# Reading a Nanobody Interface, One Edit at a Time

How does a nanobody hold a bacterial nucleotidyltransferase domain-containing protein, and which edits help? We begin with the two chains.

Target, the nucleotidyltransferase domain-containing protein: MGSLDQATLSADERTVLERFVDTLHLRLGDELDAVWLFGSRARGERVTALSDVDVLVIAKDATWSGSTRIHEALHDVAHEVALSKVAWAFSVHVHDSSWIDQRRAIESFFVAEVDRDHIDLTPA

Binder, the starting nanobody: QVQLQESGGGLVQPGGSLRLSCAASGSTSRILAMGWYRQPPGKQREWVATINKQGFPFYADSVKGRFAISRDNAKNTVYLQMNDLKPEDTAVYYCNAGQRGDSSWGQGTQVTVSS

In silico complex, binder last:
Amino acid sequence: MGSLDQATLSADERTVLERFVDTLHLRLGDELDAVWLFGSRARGERVTALSDVDVLVIAKDATWSGSTRIHEALHDVAHEVALSKVAWAFSVHVHDSSWIDQRRAIESFFVAEVDRDHIDLTPA
Amino acid sequence: QVQLQESGGGLVQPGGSLRLSCAASGSTSRILAMGWYRQPPGKQREWVATINKQGFPFYADSVKGRFAISRDNAKNTVYLQMNDLKPEDTAVYYCNAGQRGDSSWGQGTQVTVSS
């Protein structure tokens, strides 16, 4: 698990990410189990034209409707600060904890990489 | 380079429906989001709807519940289904494709809602 200081985020990307996490905390409360930055940005890798800001949100409601509300939170925070174009490069993955536990139990490639690399952004 | 072609505009009575289409071509693998903006007569261009690369839709408050944005990835085409149209929806509608740090715009299609 890394530190946000090591992530390759622009100032604008960091602003959007931090506001997104705060808004998820506000809107979801106890329904939010975790927010993790992962992938190349969390590893501190050089930003390429195809490099996304990868975020995993573990939430109790990971249905399409629940996922839509989480994606709306990202859209809303970016829109409020005129950084919608920055948010377009975010890739937000939404799953509930049972899905994550199941994938961890079978050692899926996705969860193994996330568990290795992530930066924990989950509000206290 | 991404090129966008809108279609489907026209004249419709209040309460009616239209479906706009926007076909994207060129460097479409670089598109991060697609959406619709509109410019009412004498007013500034305003955001209407966006669909992100993961398929989640977002709407301006003024159209929520009446408009639906969708995307056919195989055709690189985004659609705007507009229902319960009101005179206030009269505008030139522009398709937008968002890329990292930039945007591509279509030429626009006129929608007129009038008795």

Every structure and every outcome here is computed; none of it has been measured in an assay. Residues are numbered sequentially along each chain, not by an antibody scheme.

Where does the binder sit? On the target, one helical stretch offers W64, S67, T68, H71, E72 and H75, and another offers K85, W88 and A89. Strand residues S91 and V92 lie alongside, with a loop from A49 to D52 at the edge. On the binder, L32 and A33 in CDR1 meet W88. CDR2 supplies N52, K53, Q54, F56 and F58, and CDR3 reaches the loop through R100.

## F58->H

Binder F58, in CDR2, packs against target H71, E72 and H75. Consider F58->H. Does it raise, lower or preserve binding to the target?

It lowers it, by a plain margin, in the prediction. H58 keeps only H75, and framework W47 loses its own packing on H75. A likely reason is that histidine is smaller and more polar than phenylalanine, so it covers less of this surface. The starting design remains the current lead.

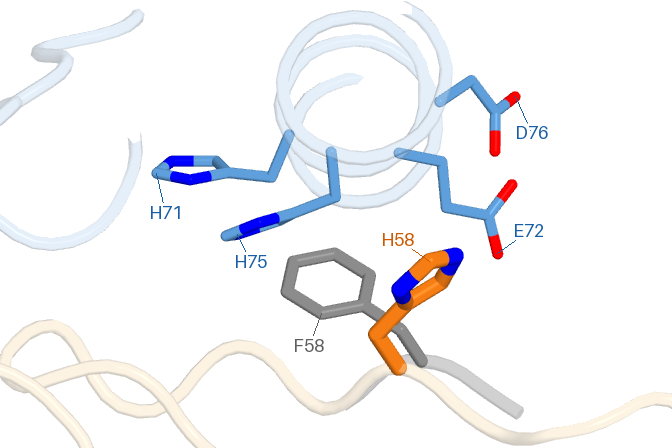
Close-up of F58->H, with the old side chain gray, the new one orange and target residues H71, E72, H75 and D76 blue. Each close-up shows one of several predicted models, with close polar atoms joined by dashes; the text counts only contacts that most of the models share.

## K53->N, F56->Y, R100->P, S103->D

Four edits arrive together. In CDR2, K53 forms a salt bridge with target D52, and F56 packs among W64, S67, T68 and H71. In CDR3, R100 packs on A49 and hydrogen-bonds to the backbone of A49 and S51, though it lies near the like-charged target R41. S103 only grazes K85 and W88. What's the binding outcome of the set?

A large reduction, by prediction. The model cannot settle on a trustworthy arrangement for this mutant, so there are no new contacts to read. Losing the positive charges of K53 and R100 may well hurt beside D52, but the four edits cannot be separated. The lead is unchanged.

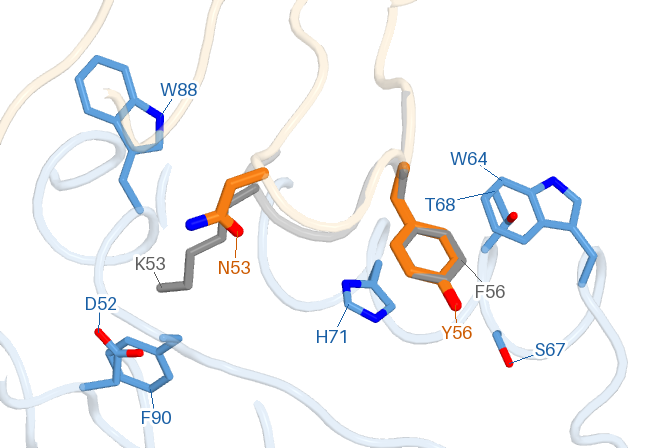
Close-up of F56->Y and K53->N, with target residues D52, W64, S67, T68, H71, W88 and F90.

## T28->I, N96->Q, D102->E, S103->D

Another four. T28, in CDR1, has no lasting contact with the target. In CDR3, N96 and D102 lightly touch W88, and S103 brushes K85 and W88. What consequence does this set have for the binding of the binder to the target?

Binding becomes stronger, a plain gain in the prediction. D103 now forms a salt bridge with target K85, and the backbones of Q99 and G101 hydrogen-bond to the same lysine. Q96 still touches W88 lightly, E102 loses its touch, and I28 remains without a steady contact. The opposite charges of D103 and K85 offer a plausible reason, though no mutant tests S103->D alone. All four edits are carried forward in the new current lead.

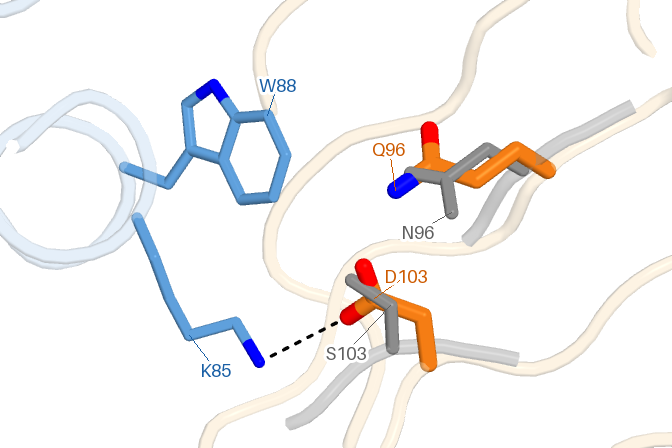
Close-up of S103->D and N96->Q, with target residues K85 and W88.

## P57->Q

P57, in CDR2, makes only slight contact with target W64. How would you classify the effect of P57->Q on interface affinity: enhancing, neutral or detrimental?

Detrimental, and strongly so, according to the prediction. Q57 has no steady target contact, and its neighbor Q54 stops packing on S91. These are small losses for so large a drop, so the contacts don't fully explain it. Perhaps the loop misses proline's rigidity. The lead stays put.

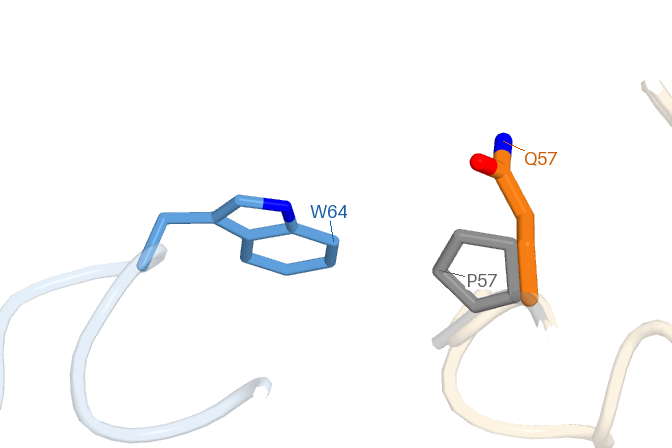
Close-up of P57->Q, with target residue W64.

## Q54->V

Q54, in CDR2, packs on target H71, S91 and V92, and its side chain hydrogen-bonds to the backbone of V92. What's Q54->V likely to do to binding?

Likely diminish it, and by a lot, the model predicts. No reliable placement emerges for V54, so its contacts stay unknown. Still, valine has no polar group on its side chain and cannot replace glutamine's hydrogen bond, which probably matters. The current lead keeps Q54.

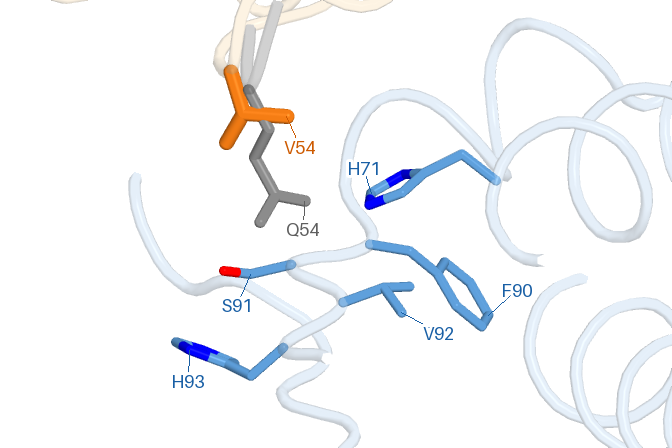
Close-up of Q54->V, with target residues H71, F90, S91, V92 and H93.

## G55->S

Next door, G55 makes only a faint contact with target W64. Consider G55->S. Does it raise, lower or preserve binding?

It preserves it, as far as the prediction can tell. S55 touches W64 just as faintly, while R100 in CDR3 loses its packing on L50. The likely reason is modest: serine is small, and little at this position depends on the side chain. With no gain to carry forward, the lead retains G55.

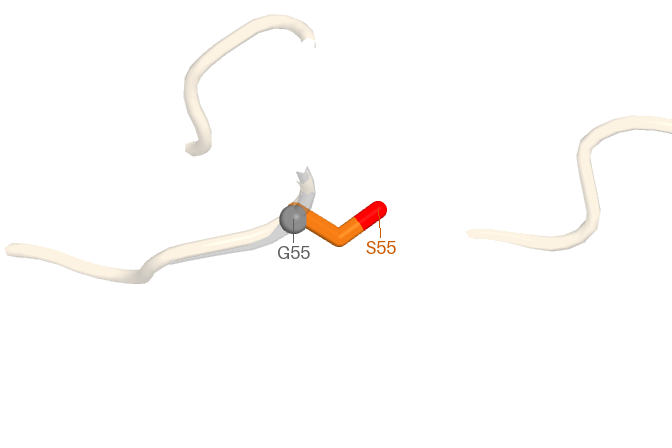
Close-up of G55->S, with no target residue close enough to be drawn.

## A33->S, Q54->N, F56->W, D103->G

Now four edits spread over all three CDRs. A33 packs on W88. Q54 packs on H71, S91 and V92 and hydrogen-bonds to the backbone of V92. F56 packs on W64, S67, T68 and H71, and D103 holds its salt bridge with K85. What's the binding outcome?

A large reduction is predicted. The modelled pose is too uncertain to assign new contacts. Glycine cannot carry the charge that pairs D103 with K85, so that loss may contribute, but nothing here isolates it from the other three edits. The lead stands.

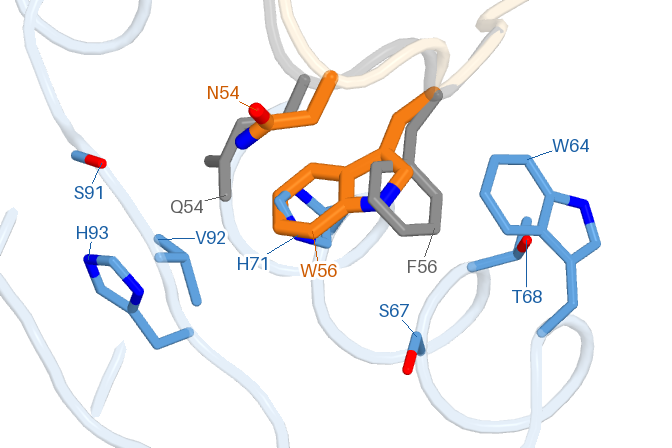
Close-up of F56->W and Q54->N, laid onto the earlier design's pose, with target residues W64, S67, T68, H71, S91, V92 and H93.

## L32->Q, G55->N, F56->M, R100->H

L32 packs on W88, G55 grazes W64, and F56 covers W64, S67, T68 and H71. In the current lead, R100 packs on A49 and L50, hydrogen-bonds to the backbone of A49 and S51, and forms a salt bridge with D52. What consequence do these four edits have for binding?

Binding becomes much weaker, by prediction. Again the model gives no dependable view of the altered contacts. Swapping greasy L32 for polar glutamine beside W88 is one plausible cost among several, and the blame cannot be divided. The lead does not move.

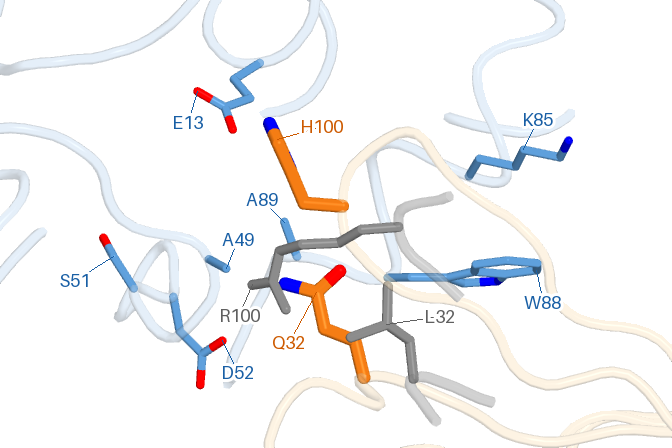
Close-up of R100->H and L32->Q, with target residues E13, A49, S51, D52, K85, W88 and A89.

## F58->L

Back to F58, still packed on H71, E72 and H75. Classify the effect of F58->L on interface affinity: enhancing, neutral or detrimental?

Detrimental, by a plain margin, in the prediction. L58 keeps E72 and H75 but loses H71. W47 also loses H75, and R100 loses L50. Leucine is greasy but lacks an aromatic ring, which may be what this histidine-rich patch misses. F58 stays in the lead.

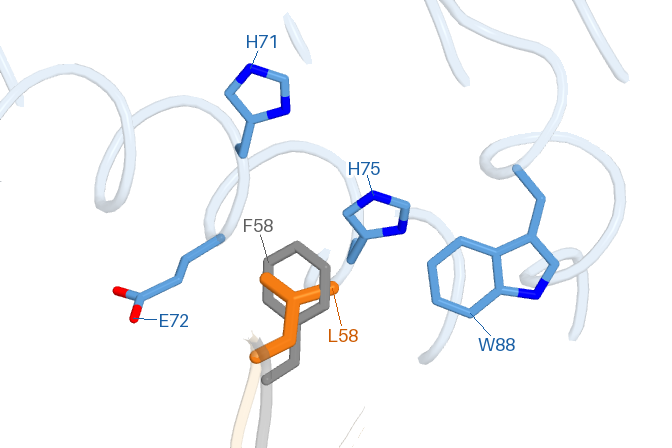
Close-up of F58->L, with target residues H71, E72, H75 and W88.

## Q54->N

Q54 still packs on H71, S91 and V92, with its side chain hydrogen-bonded to the V92 backbone. Asparagine carries the same amide group on a shorter chain. What's Q54->N likely to do to binding?

Likely diminish it, with a large predicted drop. N54 still packs on H71, but S91, V92 and the hydrogen bond are gone. Since the amide is kept, the likely culprit is length: the side chain seems too short to reach the strand. The lead keeps its glutamine.

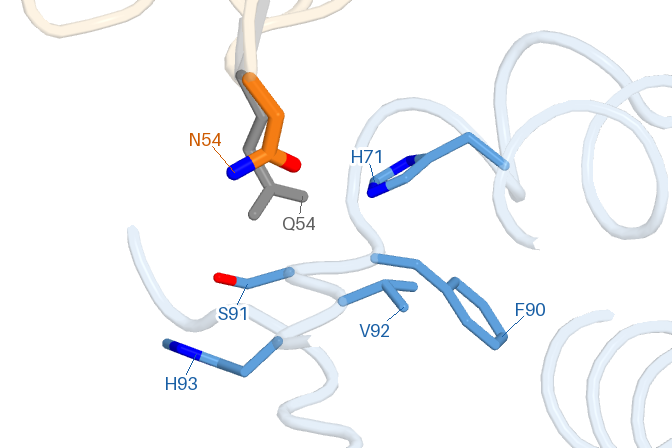
Close-up of Q54->N, with target residues H71, F90, S91, V92 and H93.

## K53->I, Q54->Y, F58->H, Q99->D

Four at once. K53 bridges to D52. Q54 packs on H71, S91 and V92 and bonds to the V92 backbone. F58 packs on H71, E72 and H75, and the backbone of Q99, in CDR3, hydrogen-bonds to K85. Do these edits together raise, lower or preserve binding?

They lower it, far below the lead, in the prediction. No clear pose comes out, so the new contacts can't be described. Isoleucine has no charge to offer D52, a probable loss, but one mixed in with three other edits. The lead is kept as it was.

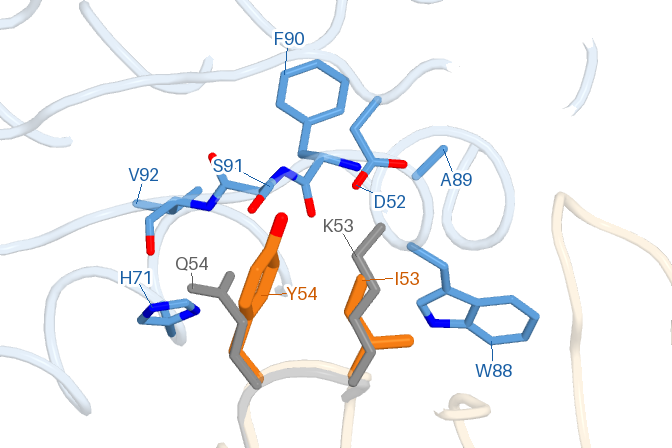
Close-up of Q54->Y and K53->I, laid onto the earlier design's pose, with target residues D52, H71, W88, A89, F90, S91 and V92.

## F58->Y

F58 once more, with its packing on H71, E72 and H75. Tyrosine keeps the ring and adds a hydroxyl. What's the binding outcome of F58->Y?

An improvement, plain in size, is predicted. Y58 packs on H75 alone, yet it gains a hydrogen bond to W88, and N52 gains one to H75. There are costs: W47 loses H75, and R100 loses its salt bridge with D52. The likely benefit is the hydroxyl, which gives the ring a polar partner. Y58 enters the current lead.

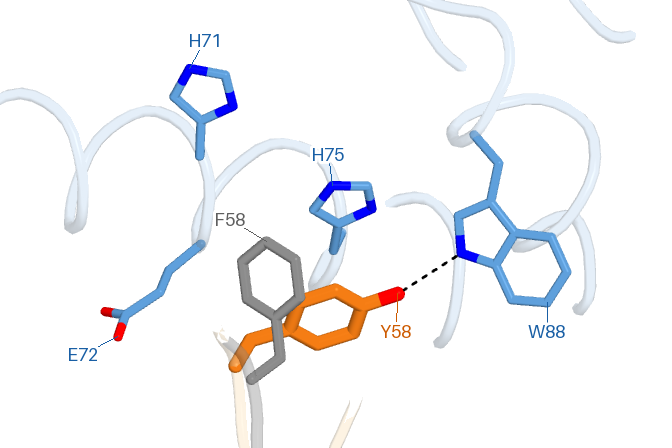
Close-up of F58->Y, with target residues H71, E72, H75 and W88.

## Q54->E

Q54 has the same contacts as before: H71, S91, V92 and the V92 backbone. Glutamate is nearly the same size but negatively charged. What consequence does Q54->E have for the binding of the binder to the target?

Binding becomes much weaker, the model predicts. E54 keeps only its packing on H71, even as R100 regains the salt bridge with D52. So size alone does not suffice; the likely problem is that a charged acid replaces a neutral amide here. The lead remains with Q54.

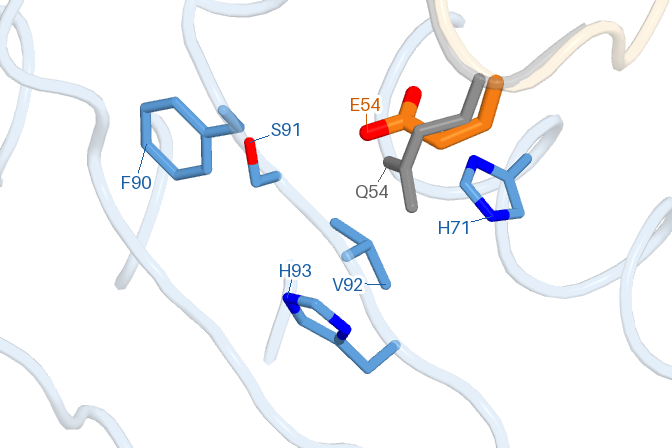
Close-up of Q54->E, with target residues H71, F90, S91, V92 and H93.

## Q54->S

Serine is polar too, but much shorter. With Q54's packing and its hydrogen bond to the V92 backbone at stake, is Q54->S enhancing, neutral or detrimental for interface affinity?

Detrimental, by a large predicted margin. S54 makes only a faint contact with H71, and R100's regained salt bridge with D52 does not compensate. Serine is probably too small to span the gap that glutamine fills. No change to the lead.

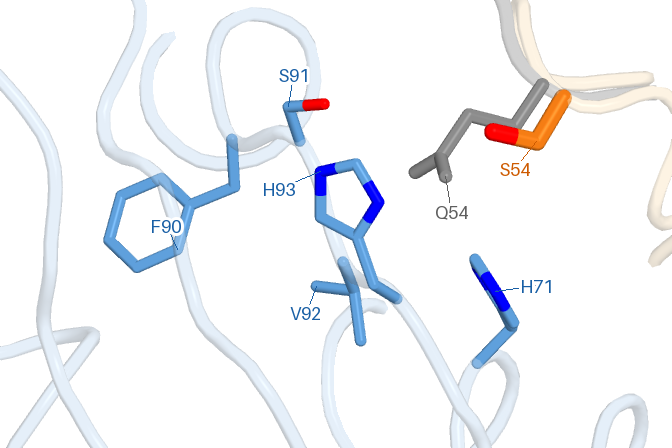
Close-up of Q54->S, with target residues H71, F90, S91, V92 and H93.

## A33->F

A33, in CDR1, is a small residue packed against W88. A phenylalanine could cover more of that tryptophan. So what's A33->F likely to do to binding?

Likely diminish it, and heavily, in the prediction. F33 does pack on both K85 and W88, W47 gains H75 and W88, and T50 gains W88. But the whole pose shifts: L32 loses W88, and N52 loses its hydrogen bonds to H71 and H75. The ring is probably too bulky for the space alanine occupies. The lead keeps A33.

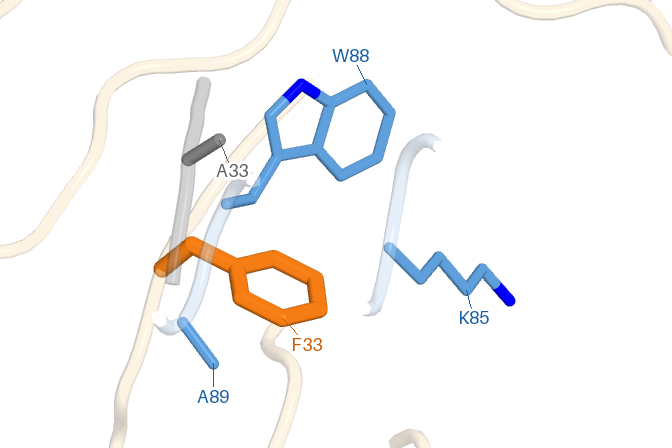
Close-up of A33->F, with target residues K85, W88 and A89.

## L32->F

Beside it, L32 also packs on W88. Consider L32->F, one greasy residue for another. Does it raise, lower or preserve binding?

It lowers it, by a large predicted margin. The model offers no pose firm enough to show where F32 goes, so the contacts cannot explain the result. A larger, flat ring may simply not fit where leucine does. L32 stays in the lead.

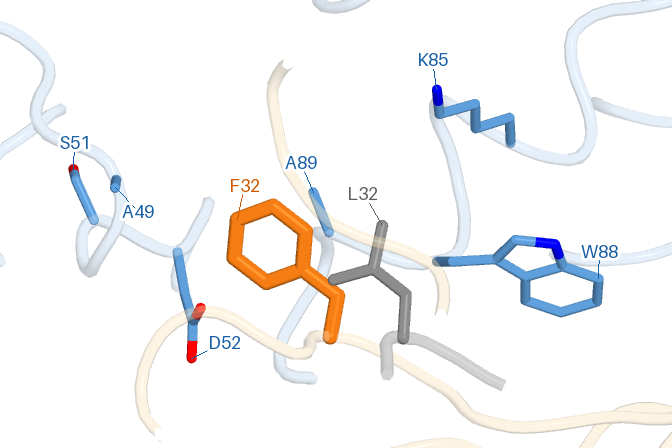
Close-up of L32->F, with target residues A49, S51, D52, K85, W88 and A89.

## Y58->H

Position 58 now holds tyrosine, packed on H75 and hydrogen-bonded to W88. Histidine was predicted to be worse than phenylalanine here in the starting design, but the surrounding sequence has since changed. What's the binding outcome of Y58->H?

An improvement, again plain in size, by prediction. H58 packs on H75 and D76 and hydrogen-bonds to D76, a contact it lacked in the starting design. W47 now packs on H79, T50 on W88 and P57 on T68, while Q54 loses its packing on V92. A polar ring finding an acidic partner is the likely reason. H58 joins the current lead.

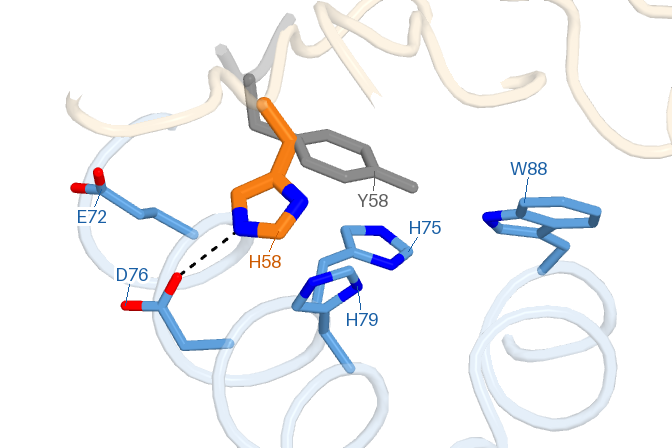
Close-up of Y58->H, with target residues E72, H75, D76, H79 and W88.

## F56->A

F56 packs on W64, S67, T68 and H71. Alanine removes nearly all of that side chain. What consequence does F56->A have for binding?

Binding becomes much weaker, by prediction, and the modelled complex loses its definition, leaving no contacts to list for A56. The natural inference is that the large aromatic side chain fills a space that alanine leaves empty. The lead is not replaced.

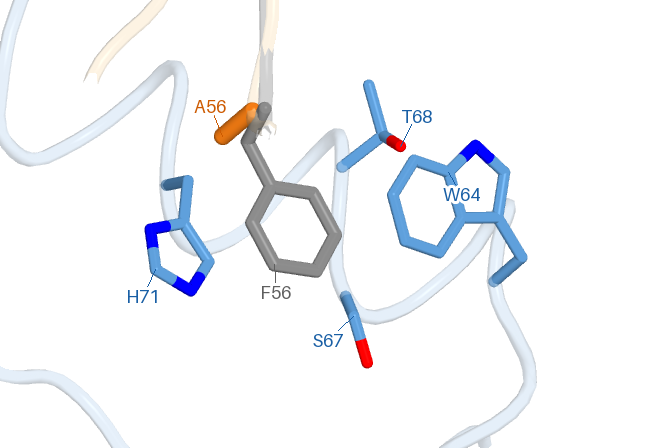
Close-up of F56->A, laid onto the earlier design's pose, with target residues W64, S67, T68 and H71.

## The best design and what this target wants

The best design overall is therefore the one completed by Y58->H. It differs from the start by T28->I, N96->Q, F58->H, D102->E and S103->D, and it is predicted to bind far better.

Final design: QVQLQESGGGLVQPGGSLRLSCAASGSISRILAMGWYRQPPGKQREWVATINKQGFPHYADSVKGRFAISRDNAKNTVYLQMNDLKPEDTAVYYCQAGQRGEDSWGQGTQVTVSS

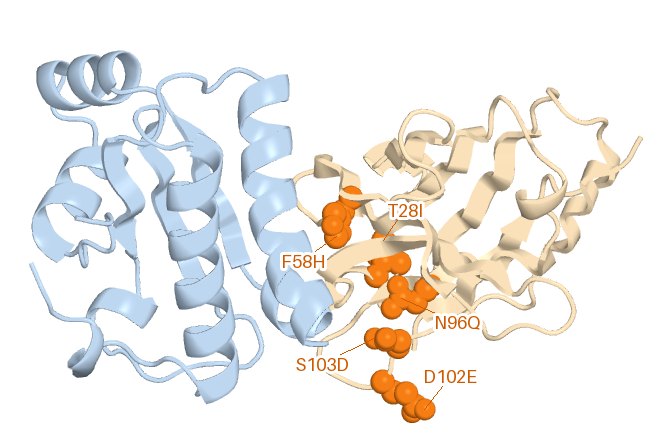
The whole final complex, with the target pale blue, the binder pale orange and the side chains that differ from the start shown as orange spheres.

What do the predictions favor? At 54, a glutamine: valine, asparagine, glutamate and serine each fail alone, so the position seems to need both the length and the neutral amide to reach the V92 backbone. At 56, a large aromatic residue: alanine alone is costly, while tyrosine, tryptophan and methionine were tried only in mixed company and remain unresolved.

At 58, a ring with a polar group, provided it finds a partner. Tyrosine beats phenylalanine, and histidine beats tyrosine once it reaches D76, but histidine did worse than phenylalanine when it did not. Leucine is disfavored.

Against W88, the predictions favor leucine at 32 and small alanine at 33, and disfavor phenylalanine at either. Proline at 57 looks worth keeping, though its contacts don't say why. Position 55 tolerates serine.

Charge matters at the edges. An acid at 103 suits K85, and basic residues at 53 and 100 suit D52, but these lessons rest on contacts and on edits made in groups, so hold them more loosely. Above all, avoid trading a well-placed side chain for one that is merely similar: here, one carbon or one charge is predicted to be enough to undo the fit.